# Shaping a minibinder against TagF

The target is TagF, a type VI secretion system-associated protein from Neisseriaceae, with this sequence: MLKQNEVYFFGKLNQSRDFIFSENLQTHDKIFWDNWFNRCSDQNKLISFTRKKYSPLQIWLFCIKLPDDLIYTGMAAGSSDRIGRKYPFVLFYKLSSIPESLDSLFFLLKKKNSFREILKEGECCIEDFYSSDTTENSILSESFHNFLSDSDGIGSFWQEIGSGYHIKHEGLPSCSLFNKLFGL

The starting design is a minibinder of 69 residues: MKFTKEERTAIFNFVYAIGGDASNMSKEEQVKVMKKVIKKNPKLFEKMMKAKNPKDKKLVKSIMKKVKQ

Here is the predicted structure of the unmutated complex.
């Protein structure tokens, strides 16, 4: 039996006046992301006054382990709305097992160009992300498997798409992590 | 009182969002914090957990019912 995972998204895209989010997004998941992004975006306002507006687009493949076997997996990038207000965009799955999480990460790697198109066009084509079927397996970084298999509690693992760079983070997402992923 | 996994996640995310140190609190402490917020400012909880879809509404209603016990 093939399983089709619900996909969610939240954040800002360059063609939208306001926040964009999927209709199926649950409020408690939204407030998780919004608490992290808002808290850290406010801290960066003064620092960003003199900085370049953009670095090369960095896209992150991630998994986040939370209590009670919840795992977020997804892709995220720095973004902005139509009037230039900076705020990330995240597309994610809510999963409860390591096998499902690894399958979703593999699927997301195959969809990296679809994610790039969302960021470029400013519109989310969520249909490209509903199927979790894979016609072939590709090898995820062993580091994702090792991270998910560890019993170290709350944390996250982030891999930059197109490079070997990755970040392992212990605990809940912090502004230090936010700056590494989405800041300068 | 027994919360489902989804309910526990919602409680955790709520406590995290209001500035609590949820990762360093027991599940009982998280529930106590949520009860205090609901008692003092029920509109804040409802606004933060504002439900748009039936699944979300059912979840929030279930949490509220269990918290009132």
């Amino acid at each position: 039996m093939l399983k089709q995972n619900e996909v969610y998204f939240f954040g800002k895209l360059n063609q939208s006046r306001d926040f964009i989010f999927s209709e199926n997004l649950q409020t408690h998941d939204k407030i998780f992301w919004d608490n992290w992004f808002n808290r850290c975006s406010d801290q960066n306002k003064l620092i960003s006054f003199t900085r370049k507006k953009y670095s090369p687009l960095q896209i992150w493949l991630f998994c986040i382990k939370l209590p009670d076997d919840l795992i977020y997996t997804g892709m995220a990038a720095g973004s902005s709305d139509r009037i230039g207000r900076k705020y990330p965009f995240v597309l994610f799955y809510k999963l409860s097992s390591i096998p499902e999480s690894l399958d979703s990460l593999f699927f997301l790697l195959k969809k990296k160009n679809s994610f790039r198109e969302i960021l470029k066009e400013g519109e989310c084509c969520i249909e490209d992300f509903y199927s979790s079927d894979t016609t072939e397996n590709s090898i995820l970084s062993e580091s994702f498997h090792n991270f998910l298999s560890d019993s170290d509690g709350i944390g996250s693992f982030w891999q930059e798409i197109g490079s070997g760079y990755h970040i392992k983070h212990e605990g809940l997402p912090s502004c230090s992590l936010f700056n590494k992923l989405f800041g300068l | 009182m027994k919360f489902t996994k989804e309910e526990r996640t919602a409680i955790f995310n709520f406590v995290y969002a209001i500035g609590g140190d949820a990762s360093n609190m027991s599940k009982e402490e998280q529930v106590k914090v949520m009860k205090k917020v609901i008692k003092k400012n029920p509109k804040l909880f409802e606004k933060m957990m504002k439900a748009k879809n039936p699944k979300d509404k059912k979840l929030v209603k279930s949490i509220m019912k269990k918290v009132k016990q």

The site on the target combines a helical stretch (T27, H28, D29, I31, F32, N35, W36 and R39) with the strand residues L66, P67, L70 and Y72. Loops border it, contributing Q26, D68, D69, I154, L172 and P173, among others. The starting binder lays its helix 1 across this surface, while its helix 3 reaches the target's Q26 and T27.

All structures and outcomes here come from computation, not from laboratory measurement. Each mutant is made by editing the binder that is the running best, and is compared with it.

## Helix 1 and the patch around the target's F32

Should N13->F, in helix 1, be considered a downgrade from the starting design? No, it is predicted to be a large upgrade. The asparagine hydrogen-bonds to the backbone of the target's H28 and rests against H28 and F32. Phenylalanine gives up that bond, keeps the packing and extends to the target's L66 and Y72. These side chains form a largely nonpolar, aromatic patch, and a ring that covers it is probably worth more than a small amide with a hydrogen bond. This mutant becomes the running best.

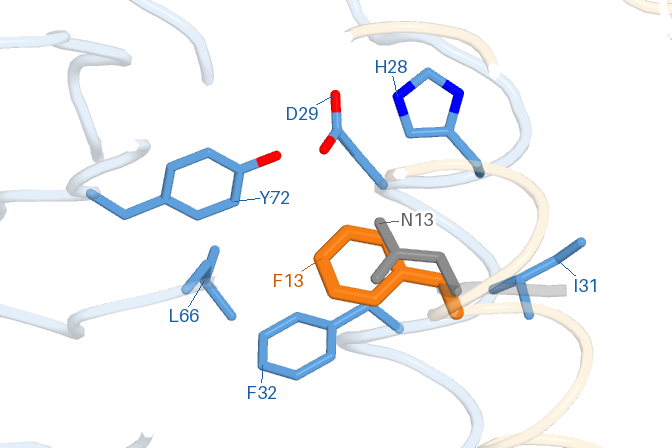
N13->F beside the target's H28, F32, L66 and Y72, with the old side chain in gray, the new one in orange and target residues in blue. In every panel, a dashed line is a polar contact in that particular model; the description keeps to bonds found in a majority of the models.

## Helix 3 and the edge at the target's T27

Do T9->I, K47->E and D56->E together leave the binder's affinity intact? No, predicted affinity drops. In helix 1, isoleucine keeps the threonine's contact with the target's L70 and adds one with D68. In helix 3, glutamate preserves the aspartate's hydrogen bonding to the backbone and side chain of the target's T27 but no longer lies against Q26. Position 47, in helix 2, has no lasting contact with the target in either form. Elsewhere, the binder's Y16 loses its hydrogen bonds to the target's R39 and P173. That may contribute, but no single edit can be blamed, and the set is dropped.

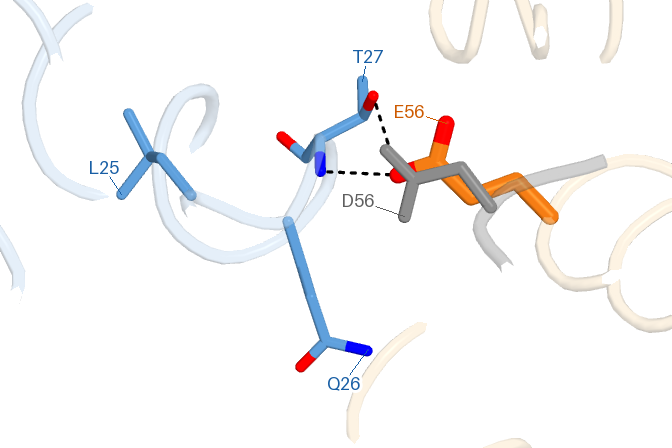
D56->E next to the target's L25, Q26 and T27.

Is predicted binding worse or better with N53->V, in the loop before helix 3? Worse. Asparagine and valine both only graze the target's E23 and L25, so the contacts do not explain the loss. Asparagine can adopt loop conformations that a branched valine finds awkward, so the cost may lie within the binder. N53 stays.

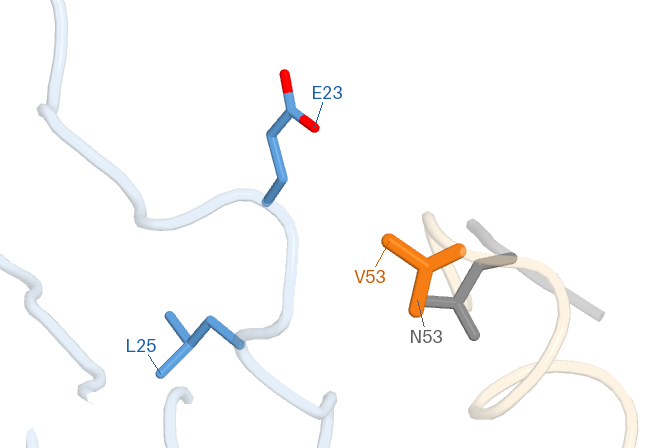
N53->V near the target's E23 and L25.

Would K55->D, in helix 3, strengthen the binder's grip? No, modelled binding stays roughly where it was. The lysine just brushes the target's Q26, and the aspartate makes no consistent contact. Although the binder's S23 and M49 pick up contacts with the target's I154 and I31, the charge reversal seems to matter little at this fringe position. The running best keeps K55.

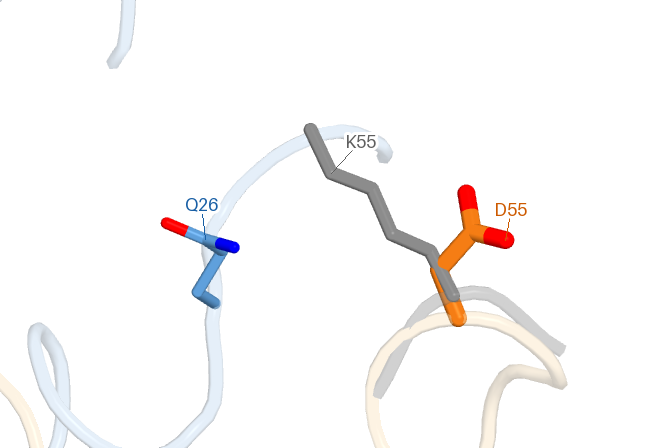
K55->D near the target's Q26.

What happens to binding if we go with D56->Y, one residue further along? It is predicted to get much weaker, and the mutant cannot be placed on the target with confidence. The aspartate sits against the target's Q26 and hydrogen-bonds to T27, near the start of a helix, where exposed backbone NH groups often welcome a carboxylate. A bulky, uncharged tyrosine probably cannot fill that role. The edit is discarded.

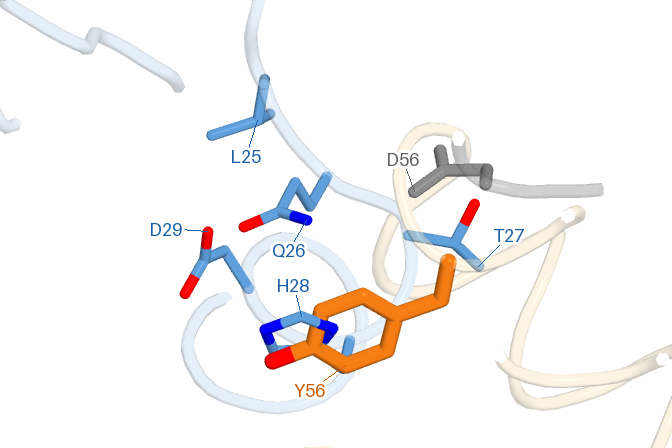
D56->Y beside the target's Q26, T27 and H28, with the mutant laid onto the earlier design's pose.

Should the combination of T9->I, P42->A and D56->E count as a downgrade from the running best? No, it is a predicted upgrade. This time the binder's I9 lies against the target's H28 and L66 as well as L70, adding nonpolar surface next to the binder's F13. E56 again holds the target's T27, and position 42, in helix 2, has no persistent target contact as proline or alanine.

The earlier mutant containing T9->I and D56->E fared worse, and it differs only in having K47->E instead of P42->A. Residues away from the interface can therefore tip the prediction, perhaps through helix stability or overall charge. Whether alanine helps here, glutamate hurt there, or both, remains open. All three edits are carried forward.

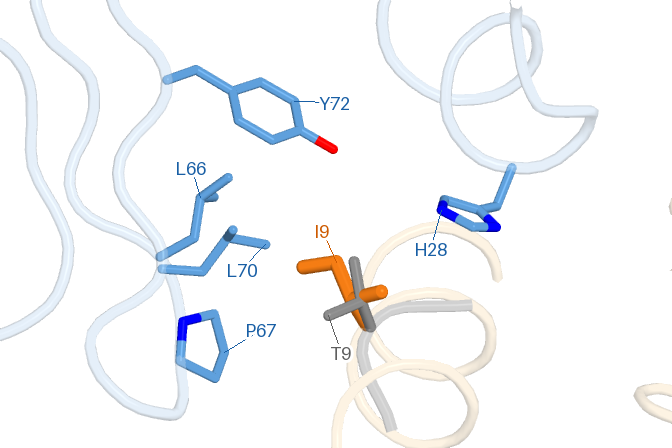
T9->I among the target's H28, L66, P67 and L70.

## Along helix 1 and the loop that follows

Does affinity survive E6->S, F12->M and F13->L, all in helix 1? No, the computed affinity falls sharply, and no reliable pose emerges. In the running best, the binder's E6 hydrogen-bonds to the target's Q26. The binder's F12 covers the target's P67, I154 and L172, and its F13 meets H28, D29, F32, L66 and Y72. Methionine and leucine are still hydrophobic but lack the flat rings, while serine may be too short to reach Q26. Any of these could contribute, and none is kept.

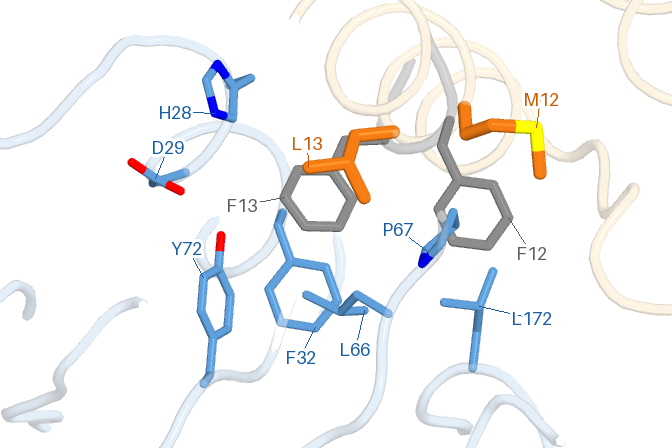
F13->L and F12->M with the target's H28, F32, L66, P67, Y72 and L172.

Is binding expected to be worse or better with K5->P, E6->D and R8->Q, at the start of helix 1? Much worse. Proline still touches the target's D68, as the lysine did. Glutamine also touches D68 but cannot make the arginine's salt bridge, and the shorter aspartate loses the glutamate's hydrogen bond to the target's Q26. The binder's I9 also slips away from the target's H28 and L66. Removing positive charges beside an acidic loop is a plausible cause, though the edits are not tested separately. The running best is unchanged.

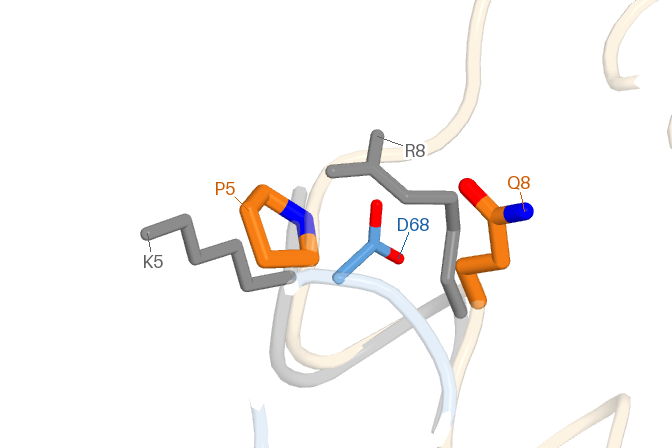
R8->Q and K5->P beside the target's D68.

Would I9->L, F13->V and E56->K tighten the hold on the target? No, they are predicted to weaken it greatly, leaving no trustworthy pose. Leucine reshapes the side chain that met the target's H28, L66 and L70. Valine is probably too short to span the patch that the binder's F13 covered, and lysine puts a positive charge where a carboxylate bonded to the target's T27. Since helices 1 and 3 change at once, the loss cannot be apportioned. The mutant is set aside.

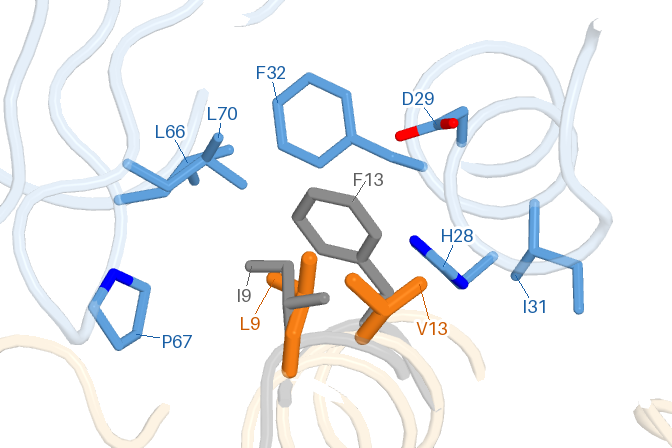
F13->V and I9->L with the target's H28, F32, L66 and L70.

What happens if we go back to the original residue with F13->N? Predicted binding gets far weaker. Asparagine recovers its hydrogen bond to the backbone of the target's H28 and still touches F32, but the packing against H28, D29, L66 and Y72 is gone. The binder's I9 loses the target's H28 and L66 too. Position 13 has now been changed alone in both directions, and each comparison strongly favors the ring, so F13 stays.

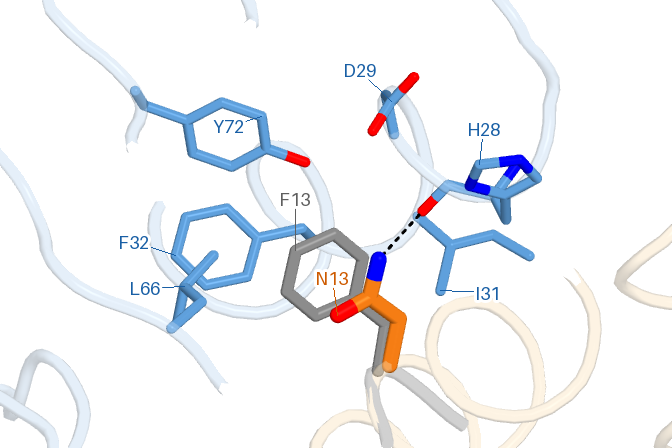
F13->N beside the target's H28, F32, L66 and Y72.

Is N24->G, in the loop after helix 1, a step down from the running best? No, the prediction makes it essentially a lateral move. Neither residue keeps up any contact with the target, and this loop position appears to tolerate a flexible glycine. With nothing gained, N24 remains.

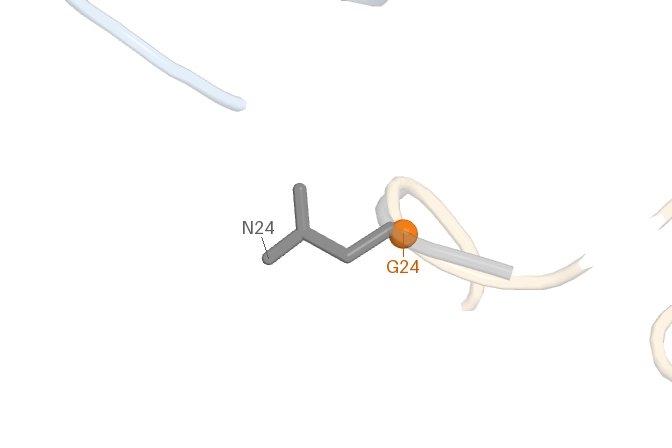
N24->G, with no target residue close enough to be drawn.

Do F13->L, Y16->I and A17->P, all in helix 1, leave affinity intact? No, it drops steeply in the prediction, and the binder's placement becomes uncertain. Besides the ring at 13, this mutant removes the binder's Y16, which lies against the target's F32, W36 and L172 and hydrogen-bonds to R39 and the backbone of P173. The binder's A17 packs against the target's N35 and bonds to it through its own backbone, and proline there could distort the helix. Lost aromatic surface and a disturbed helix are both reasonable explanations. These edits go no further.

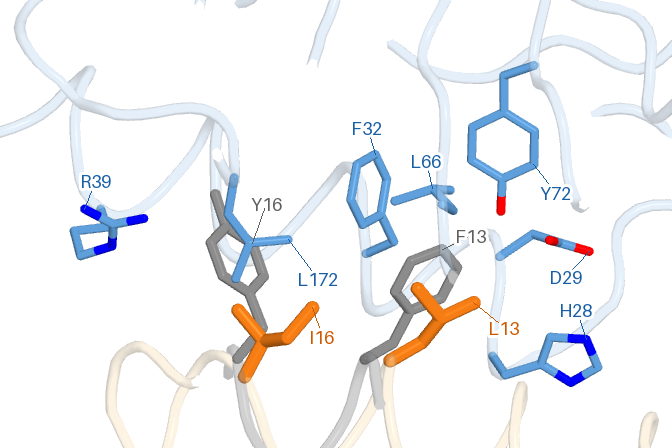
F13->L and Y16->I with the target's H28, F32, R39, Y72 and L172.

## Around the target's helix, from H28 to R39

Does modelled binding come out worse or better with E6->R and M48->P? Far worse, with no dependable pose. Arginine reverses the charge of the helix 1 residue that hydrogen-bonds to the target's Q26. Proline replaces a methionine that rests on the target's I31, and lacking a backbone NH, it may also disrupt helix 2. Either edit could be responsible, and both are left behind.

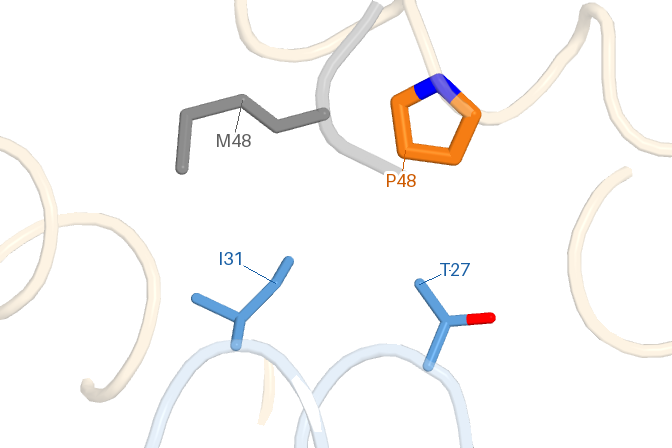
M48->P near the target's T27 and I31, with the mutant laid onto the earlier design's pose.

Would Y16->W and V33->Y strengthen how the binder grips the target? Yes, they are predicted to strengthen it. In helix 1, tryptophan retains the tyrosine's packing with the target's F32, W36 and L172. It gives up the hydrogen bonds to R39 and the P173 backbone and lies against those residues instead. The binder's I9 loses the target's H28 and L66, while its E6 gains H28.

Position 33, in helix 2, has no sustained target contact before or after. The broader ring at 16 is thus the more obvious explanation, but an indirect effect from 33 cannot be excluded. Both edits enter the running best.

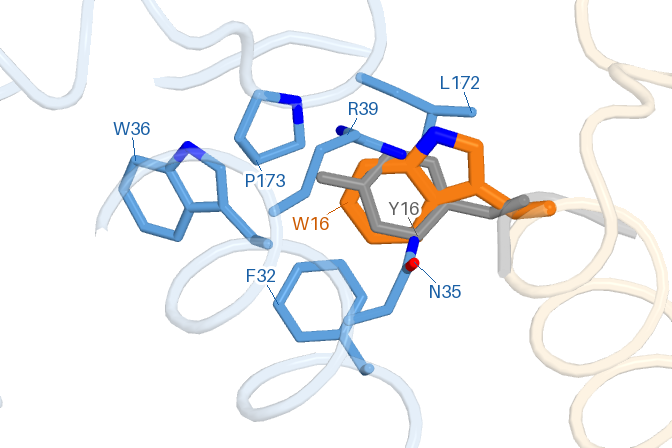
Y16->W among the target's F32, W36, R39, L172 and P173.

What becomes of binding with A10->L, in helix 1? It is expected to get much weaker. Leucine touches the target's H28 just as alanine does, but its neighbors rearrange. The binder's E6 loses the target's Q26 and H28, its M49 moves from H28 to I31, and its I9 picks up H28 and D68. The space beside H28 seems to fit a methyl group, so that a larger side chain displaces other contacts. A10 is retained.

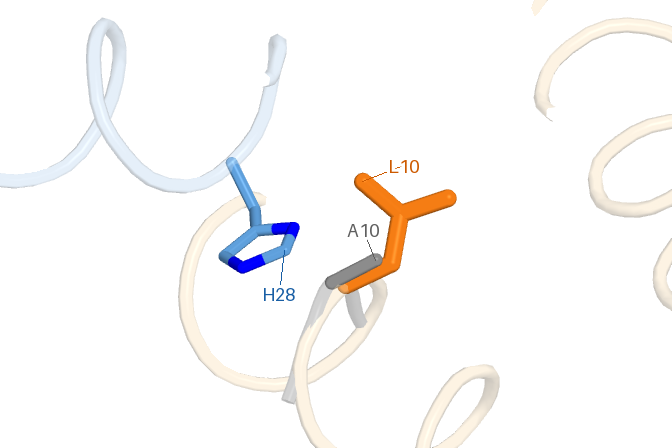
A10->L against the target's H28.

## What TagF wants from a binder

The best design overall carries T9->I, N13->F, Y16->W, V33->Y, P42->A and D56->E. Its predicted binding is far better than that of the starting design, and its interface is modelled with confidence.

Its sequence is: MKFTKEERIAIFFFVWAIGGDASNMSKEEQVKYMKKVIKKNAKLFEKMMKAKNPKEKKLVKSIMKKVKQ

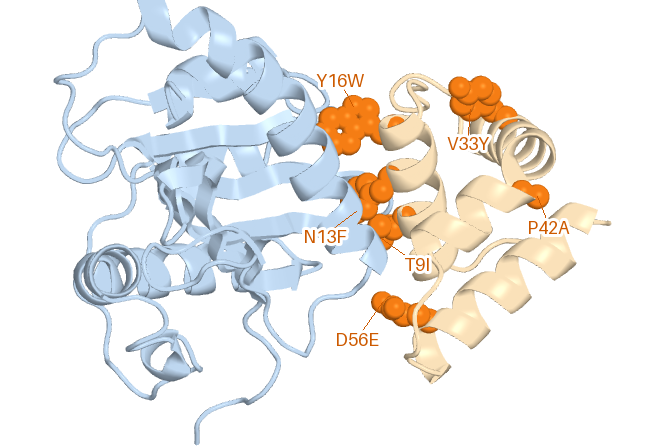
The whole final complex, with the target in pale blue, the binder in pale orange and the side chains that differ from the start as orange spheres.

The predictions favor an aromatic face on helix 1. The clearest evidence is for the binder's F13, which covers the target's H28, F32, L66 and Y72. The best design flanks it with W16 against the target's F32, W36, R39, L172 and P173, with F12 against P67, I154 and L172, and with I9 against L70. Those three are supported only by mutants with several edits. The binder's position 10, facing the target's H28, does best kept small.

At the edges, the predictions favor a carboxylate, aspartate or glutamate, at binder position 56 to meet the target's T27. More tentatively, they favor keeping the binder's K5 and R8 beside the target's D68, its E6 beside Q26 and its M48 on I31.

They weigh against asparagine at binder position 13, leucine at 10, valine at 53 and tyrosine at 56. Every mutant that shrinks F13 or puts a proline into a helix is predicted to bind far worse, although the prolines always come with other edits. The edits at 24 and 55 make little difference, but a lack of target contacts does not guarantee that a position is free to change.